A minibinder for a Fic family protein from Bacillales

An arginine stands out from one of this target's helices. Its charged tip can pair with acidic side chains, its long stem offers a surface to pack against, and beside it lies a stretch of largely hydrophobic residues. The target is a Fic family protein from Bacillales, possibly just one domain of it, and we approach it with a 75-residue minibinder.

Here is the target: QYVLKLPSDTTFNLMTACKINSFISYNESLEWGVLRTGNVGIHGVDYTPTIPIESEVVSTLNAIRYSEGSLTYKALKYMYYAMRTQLFWDGNKRTAIVSANAIMMLNGLGIVNISEQQLEHWNQLLSEFYETNNDEKIIQWTYDNCVHGIDY

And here is the starting binder: MKRFTNEEKLREQLILALKYINVELEVMEALADGNDPEIIKKLRKREKELFKPLPKFMKKMANAPSPEFWKPIIQ

Modelled complex:
């Protein structure tokens, strides 16, 4: 029913994230495809993300986009930033992962996918990341275990 | 304005792949939340339906070269 279209310049920008969240969360929350304006919690951790401010989100996404490092690293940086910030009312994990995959696939890099067998460990690393804001361990683990290349 | 065929087909395949990835994530969330097995069964049926039309590159995900990762930053 809801058709997702990606622009040719799909990248680390808020408009693309909102479009993907609209696709993911259509009619599943109070609002979809827009930055949340109220508080949300993350189950099981002692961390409450602040309400996102559009200018700060745009600035952070641009900083990631133009930083040094491989595009795969940047896609994972973006993914975990979006998860911890909780940009939307709902669908934050799915939006973040789908957004990272859109970037990686459009650039021929591969996919990122957390399997059912990896779920328990991934959630443990997520909890540590949410509480500490240190993404190094979870990004390294994700790269080593969840990123799959494309053979052309 | 018809340089589109290859690029447009690629984008359609990408959207199909993203739909499949989203359904996989729905299964993961349902498992984590302890949802009714019938809900999980319906999601897995949808997952199988989305897998069938996936582009070949998604189905051939093994053995691709590893992307450059952490080159200047990590340890």
């Amino acid at each position: 029913q809801y058709v997702l279209k990606l622009p040719s310049d799909t990248t680390f920008n808020l408009m693309t994230a909102c479009k993907i969240n609209s696709f993911i969360s259509y009619n599943e929350s109070l609002e979809w495809g827009v930055l949340r304006t109220g508080n949300v919690g993350i189950h099981g951790v002692d961390y409450t993300p602040t309400i996102p401010i559009e200018s700060e989100v745009v600035s952070t996404l641009n900083a990631i986009r133009y930083s040094e490092g491989s595009l795969t690293y940047k896609a994972l940086k973006y993914m975990y930033y979006a998860m911890r910030t909780q940009l939307f009312w709902d669908g934050n994990k799915r939006t973040a992962i789908v957004s990272a995959n859109a970037i990686m696939m459009l650039n021929g890099l591969g996919i990122v996918n957390i399997s059912e067998q990896q779920l328990e460990h991934w959630n443990q690393l997520l909890s540590e990341f949410y509480e500490t804001n240190n993404d190094e361990k979870i990004i390294q683990w994700t790269y080593d275990n969840c990123v799959h290349g494309i053979d052309y | 304005m018809k340089r589109f065929t290859n690029e447009e087909k690629l984008r359609e395949q990408l959207i199909l792949a993203l739909k499949y990835i989203n359904v996989e994530l729905e299964v993961m969330e349902a498992l984590a939340d302890g949802n009714d097995p019938e809900i999980i069964k319906k999601l897995r049926k949808r997952e199988k339906e989305l897998f069938k039309p996936l582009p070949k590159f998604m189905k051939k995900m093994a053995n691709a070269p590893s992307p450059e990762f952490w080159k200047p930053i990590i340890q």

Every structure and every effect on binding that follows is a judgment from computer modelling, and none is measured.

Our arginine is the target's R94. At the start, the binder's first helix runs past it, with N22, L25, E26 and E29 gathered around it, while L14, A17 and L18 rest on the target surface from V98 to L106. We compare each candidate with the baseline, meaning the best design so far.

We begin with E26P, in the binder's first helix, and the modelled interaction gets weaker. The glutamate packs against the target's R94 and forms a salt bridge with it; with proline, the binder cannot be placed reliably. Proline has no charge and lacks the backbone NH that a helix needs, so either could be the cause.

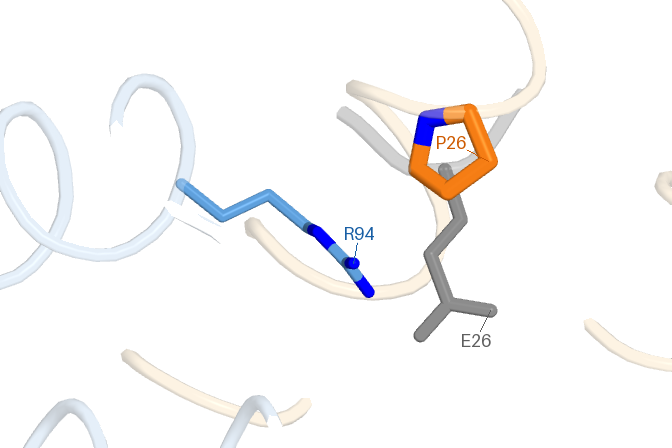
E26P beside the target's R94, with the old side chain in gray, the new one in orange and the target's residues in blue. Dashes in these pictures mark polar contacts in a single prediction; the description keeps to bonds found in a majority of the models.

The next candidate makes two changes in that helix, L25E/E26T, and predicted affinity is lower. In the baseline, L25 lies against the target's R94 and I97, next to the E26 salt bridge. The candidate's position is uncertain. It puts a charge on a hydrophobic contact and removes a charge pair, and we cannot separate those effects.

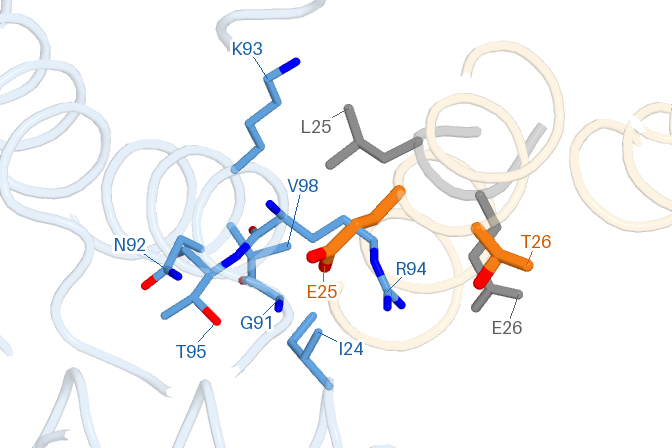
L25E/E26T laid onto the earlier design's pose, near target residues including I24, K93, R94 and V98.

With L25I alone, the modelled interaction weakens. Leucine's packing on the target's R94 and I97 gives way to no dependable binding arrangement. Isoleucine is just as large and as hydrophobic, but it branches next to the backbone, which suggests that shape or helix preference matters here.

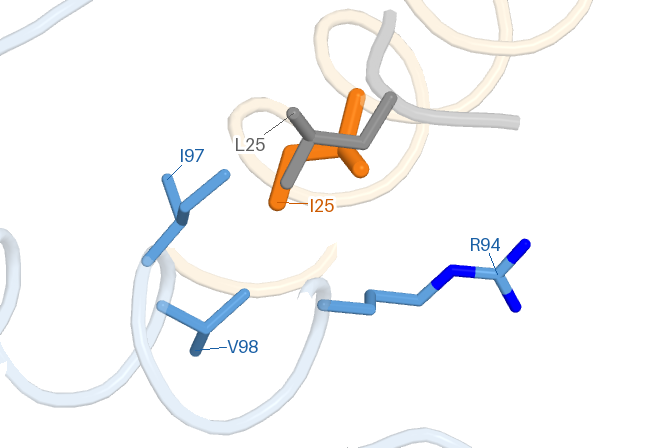
L25I with the target's R94, I97 and V98.

Now we move back along the helix to L18W, for which predicted affinity is lower. L18 sits against the target's V98, N101 and A102, and with tryptophan the model settles on no convincing complex. A rigid double ring may simply be too much for that space. The starting design remains the baseline.

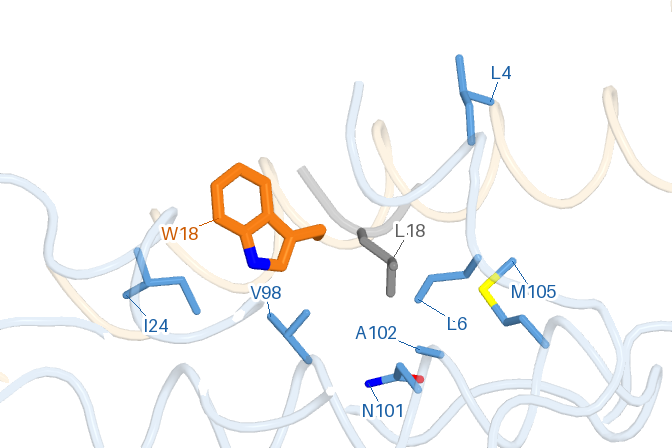
L18W among target residues including L4, L6, V98, N101, A102 and M105.

Then comes E24K, also in the binder's first helix, and the modelled interaction gets stronger. Glutamate and lysine alike only graze the target's N113. The binder shifts, and its R11 loses a hydrogen bond to the backbone of the target's S8. These contacts do not explain the gain. E24K joins the baseline.

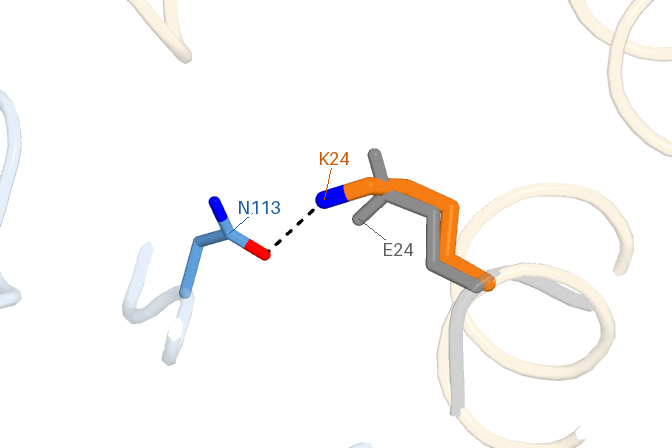
E24K near the target's N113.

For R11W, near the start of the helix, predicted affinity is lower. In this baseline the arginine only brushes the target's L6 and P7, whereas tryptophan packs against both and against S8 and L106. The binder moves: its L18 and M58 pick up the target's M105 and I111 respectively, but its L14 leaves L6. More contact at one position need not mean a better fit overall.

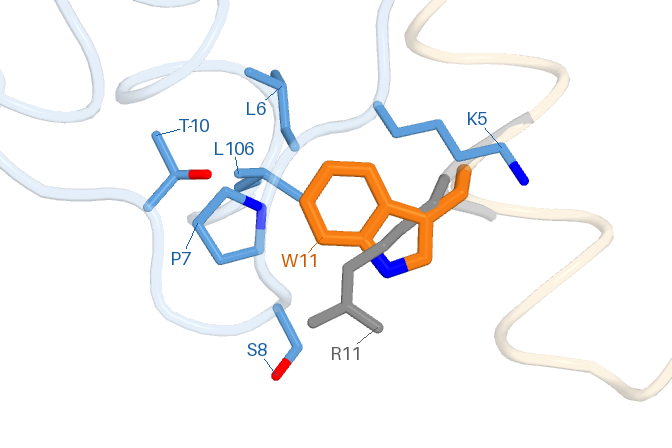
R11W beside the target's K5 to S8, T10 and L106.

Our next candidate is L18K/K24R, and the modelled interaction gets much weaker. The baseline has L18 on the target's V98 and A102, and K24 just within reach of N113; the candidate has no trustworthy placement. Burying a lysine on a hydrophobic surface is the likelier culprit, although neither change is tried alone.

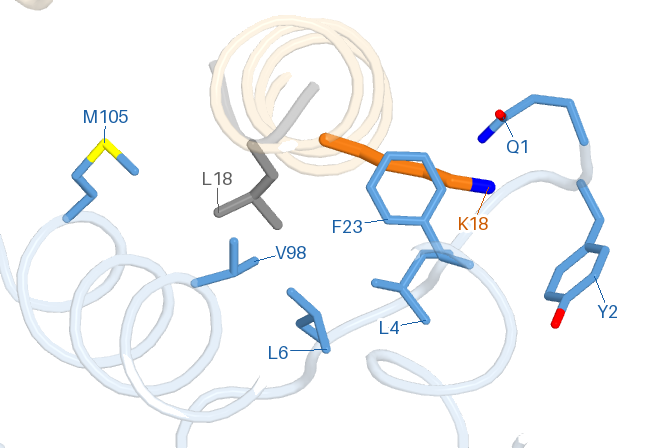
L18K laid onto the earlier design's pose, among target residues including L4, L6, F23, V98 and M105.

S66H, in the loop region toward the binder's C-terminus, leaves predicted affinity about the same. Neither serine nor histidine holds a lasting contact with the target, which fits that result. The binder's L18 adds some packing on the target's M105, but the baseline stays as it is.

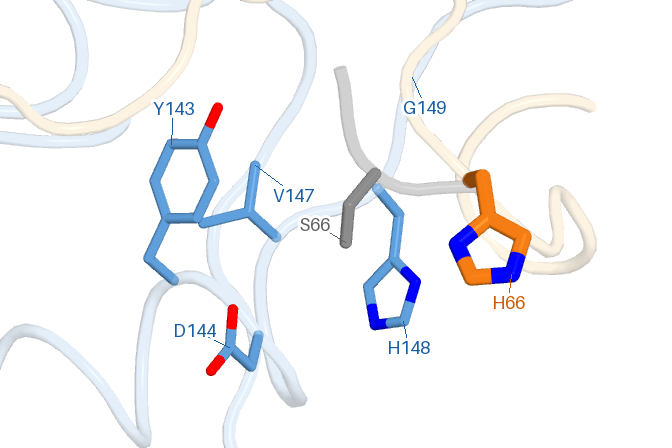
S66H near the target's Y143, D144, V147, H148 and G149.

With K19M/W70A, one change in the first helix and one in that loop, the modelled interaction strengthens. Methionine packs on the target's F23 as lysine does, but without bringing a charge to the aromatic ring. The binder's W70 has no stable partner, while A70 uses its backbone to hydrogen-bond with the target's S70, including to that residue's own backbone. Perhaps losing the bulky ring lets the loop come closer. The binder's M28 also gains packing on the target's E116. We cannot divide the credit, and both changes go into the baseline.

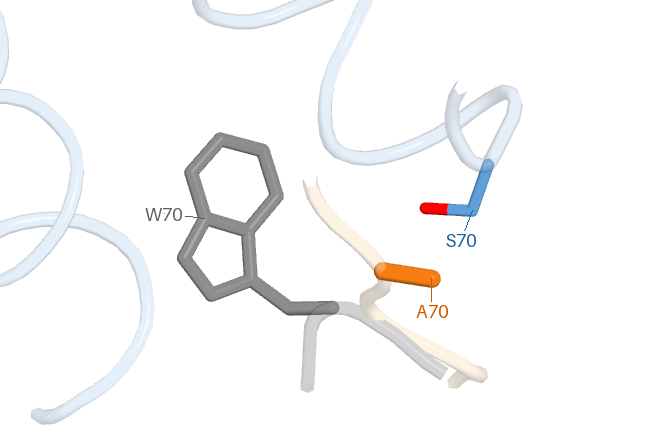
W70A with the target's S70, the old binder laid onto the new pose.

I15E, back in the first helix, makes little difference to predicted affinity. Isoleucine packs on the target's L4. Glutamate lies along L4, K5 and L6, forms a salt bridge with K5 and accepts a hydrogen bond from the backbone of L6. Elsewhere, binder residues M19, L31 and M58 gain packing. The cost of stripping water from a carboxylate may cancel these gains, and we keep isoleucine.

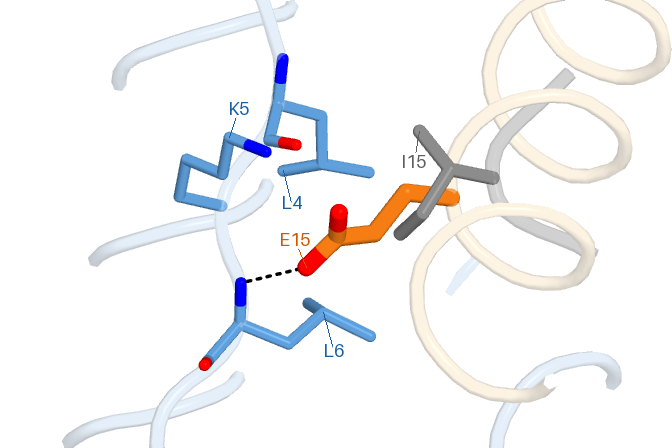
I15E against the target's L4, K5 and L6.

We turn to A70V in the loop, and the modelled interaction is essentially unchanged. Valine keeps the hydrogen bonds to the target's S70 and adds some packing against it. Those bonds come from the binder's backbone, so it makes sense that either small side chain would serve. Alanine stays.

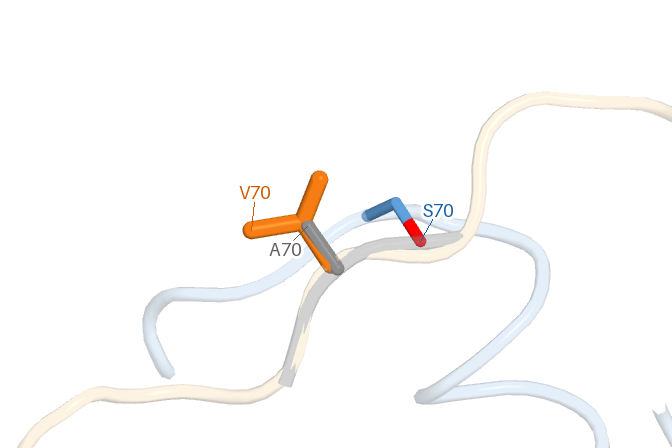
A70V beside the target's S70.

Next is L31K, toward the end of the first helix, and predicted affinity is higher. Leucine hardly reaches the target's E116, but lysine forms a salt bridge with it. Farther away, the binder's M19 gains packing on the target's L4. A long, positively charged side chain is a natural partner for a glutamate, which plausibly accounts for the gain. We carry L31K forward.

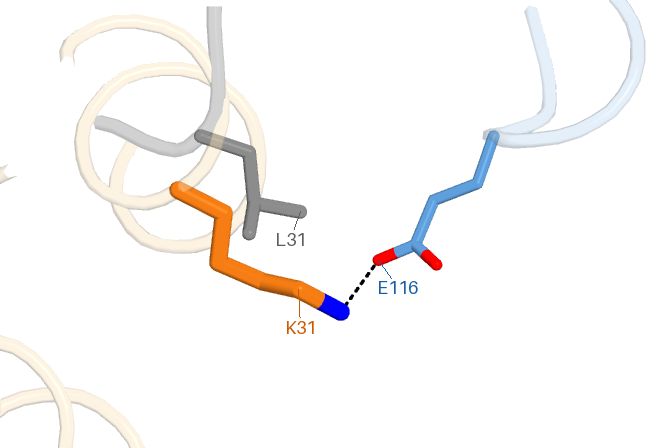
L31K with the target's E116.

At the same position, K31R leaves the modelled interaction about where it is. Arginine forms the salt bridge to the target's E116 just as lysine does. What seems to count is a positive charge with enough reach, whichever group carries it. The baseline keeps lysine.

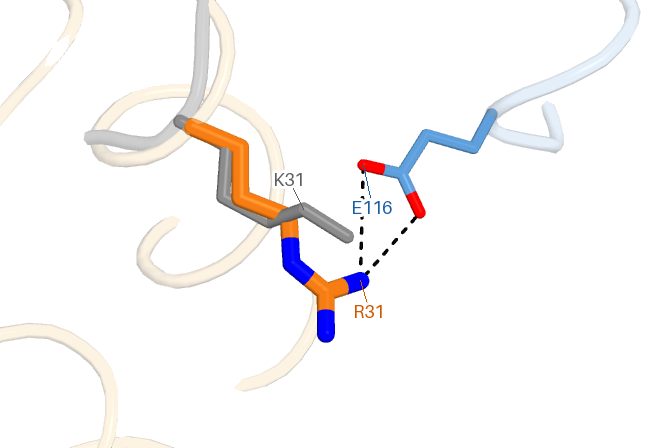
K31R with the target's E116.

With E29I, in the first helix, predicted affinity is much lower. Isoleucine still packs against the target's R94, but the glutamate's salt bridge is gone. The binder's M28 gains the target's I114, while its L18, M19 and N22 lose their packing on L6, L4 and F23 respectively. Hydrophobic contact apparently cannot replace this charge pair, which may help seat the whole helix.

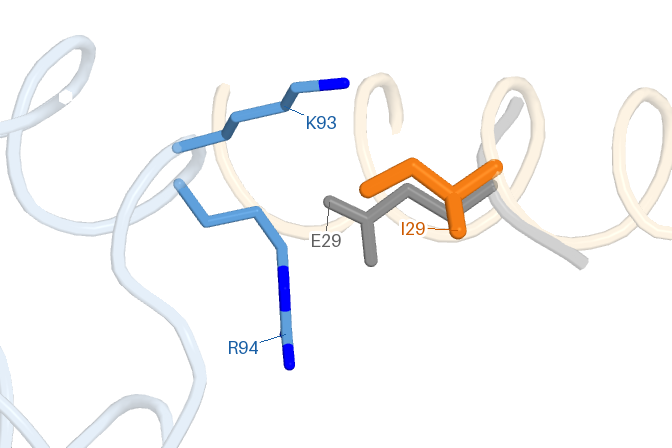
E29I beside the target's K93 and R94.

Now take L14Q/S66H, in the helix and the loop, where predicted affinity holds roughly level. L14 packs on the target's M105 and L106; glutamine gives up L106, stays on M105 and hydrogen-bonds to its backbone. S66 only skims the target's H148, while histidine bonds to the backbone of Y143. The binder shifts, trading contacts at its R11 and L18 and adding one at M19. Gains and losses may offset each other, and neither change is kept.

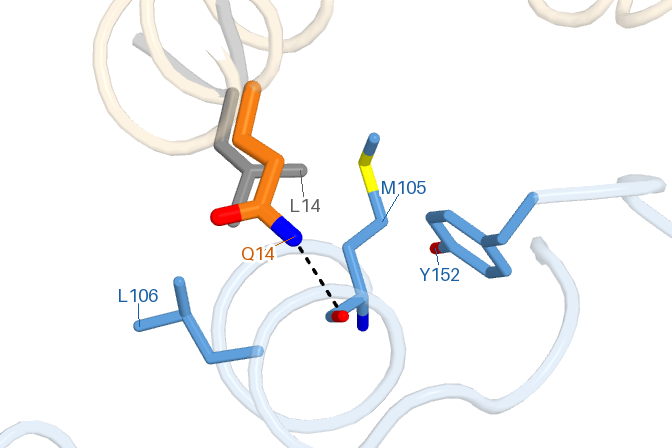
L14Q with the target's M105, L106 and Y152.

For L18V, the modelled interaction gets far weaker. In this baseline, leucine touches the target's L4, L6, V98, N101 and A102, and the shorter valine holds only L4 and V98. The binder shifts: its L14 picks up A102, but R11 loses a backbone hydrogen bond to the target's P7, and M19 and N22 lose packing. Taken with the tryptophan and lysine candidates, this suggests a pocket that needs a hydrophobic side chain of just leucine's size.

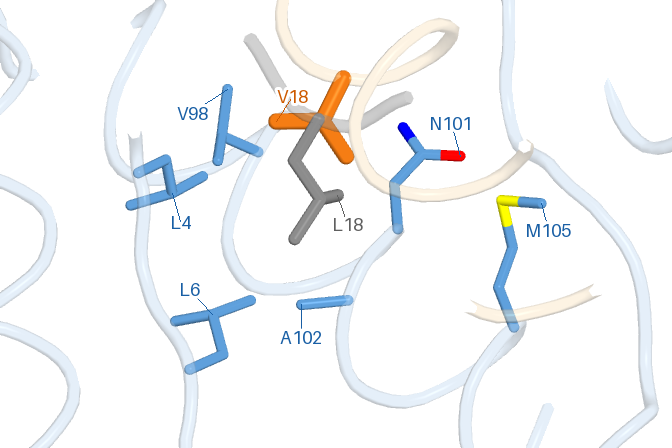
L18V among the target's L4, L6, V98, N101, A102 and M105.

M28N, farther along the helix, lowers predicted affinity. The binder's methionine packs on the target's E116 and L119. Asparagine keeps L119 and hydrogen-bonds to the backbone of I114, but no longer lies against E116. Although the binder's I21 gains the target's M105, a short polar side chain seems a poor exchange for a long, flexible, nonpolar one.

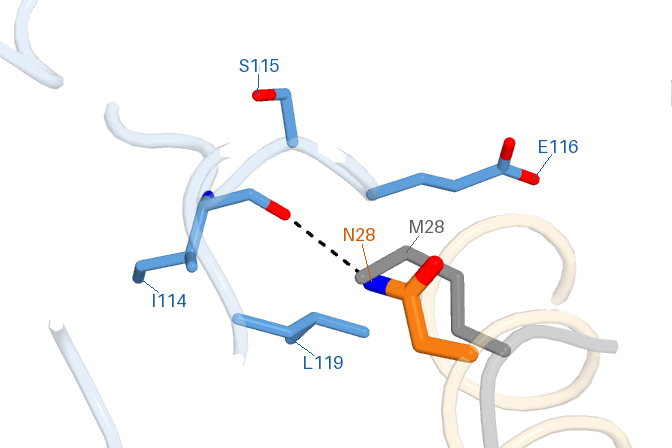
M28N near the target's I114, S115, E116 and L119.

With R11Y/S66A, the modelled interaction is much weaker. Here the binder's R11 hydrogen-bonds to the target's T10 and to the backbone of P7, while tyrosine instead packs on L106. Serine and alanine at 66 both make only glancing contact with the target's H148. The binder moves, its L14 losing L106 and its L18 losing L4 and L6. As with R11W, an aromatic ring may be pushing the helix out of place, though the second change prevents a firm assignment.

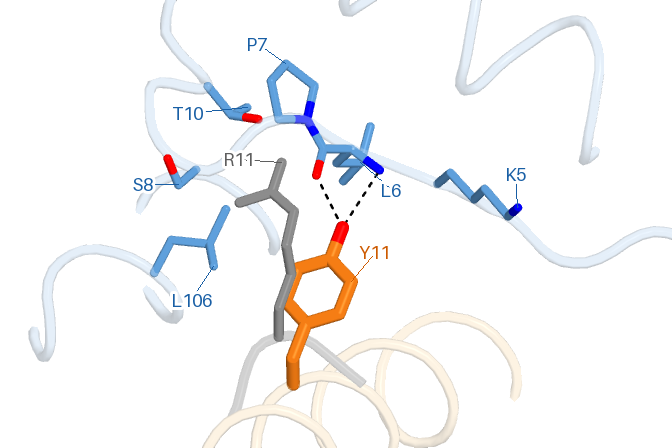
R11Y beside the target's K5 to S8, T10 and L106.

Then we have L10R, early in the binder's first helix, and predicted affinity is higher. Neither leucine nor arginine stays in touch with the target. The new contact is far along the chain, where the binder's K71 packs on the target's Y73. Arginine may suit an exposed position better, but the contacts offer no direct explanation. L10R enters the baseline.

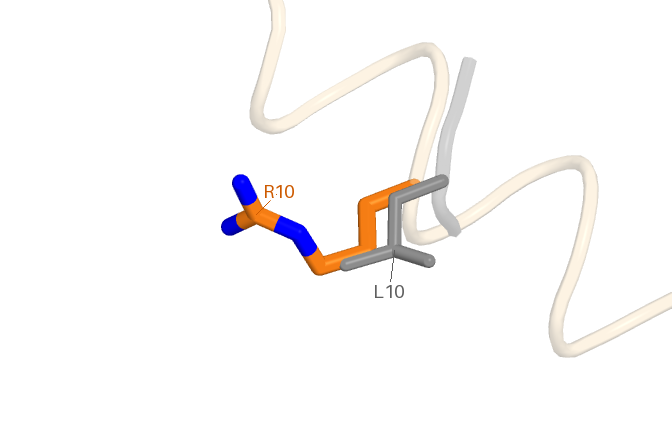
L10R, with no target residue close enough to be drawn.

That candidate is the best overall. It carries L10R/K19M/E24K/L31K/W70A, its modelled interface is well defined, and its predicted affinity is much higher than that of the starting design.

Here is its sequence: MKRFTNEEKRREQLILALMYINVKLEVMEAKADGNDPEIIKKLRKREKELFKPLPKFMKKMANAPSPEFAKPIIQ

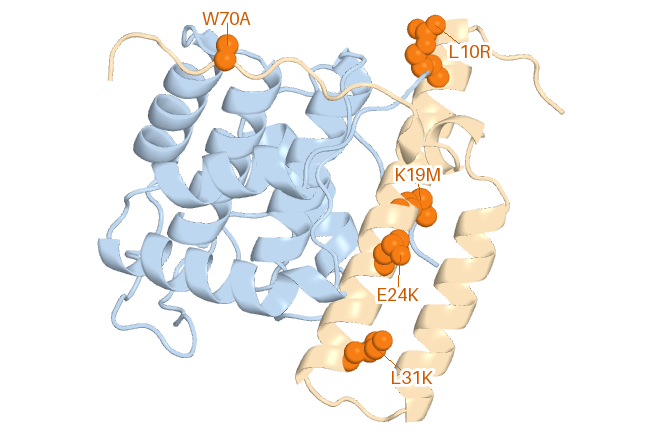
The whole final complex, with the target in pale blue, the binder in pale orange and the side chains that differ from the start as orange spheres.

So what does this target want? The predictions favor a helix that surrounds the target's R94, with glutamates at binder positions 26 and 29, leucine at 25, and N22, which is never varied, supplying a hydrogen bond. They favor leucine at 18, in the pocket formed by the target's L4, L6, V98, N101 and A102. Toward the end of the helix, they favor methionine at 28 against the target's E116 and L119, and lysine or arginine at 31 to pair with E116.

In the final model, the binder's loop region also packs F57, M61, P67 and F69 on the target, though none is tested. Alanine or valine at binder position 70 allows backbone bonding to the target's S70; alanine arrives together with M19, so their benefit is a joint one. The predictions also prefer R10 and K24 in the binder, for reasons the contacts leave open, and they tolerate polar replacements at 14, 15 and 66.

What they argue against is proline at binder position 26, giving up the charge at 29, a larger, smaller or charged side chain at 18, even isoleucine at 25, a short polar residue at 28, and an aromatic ring at 11.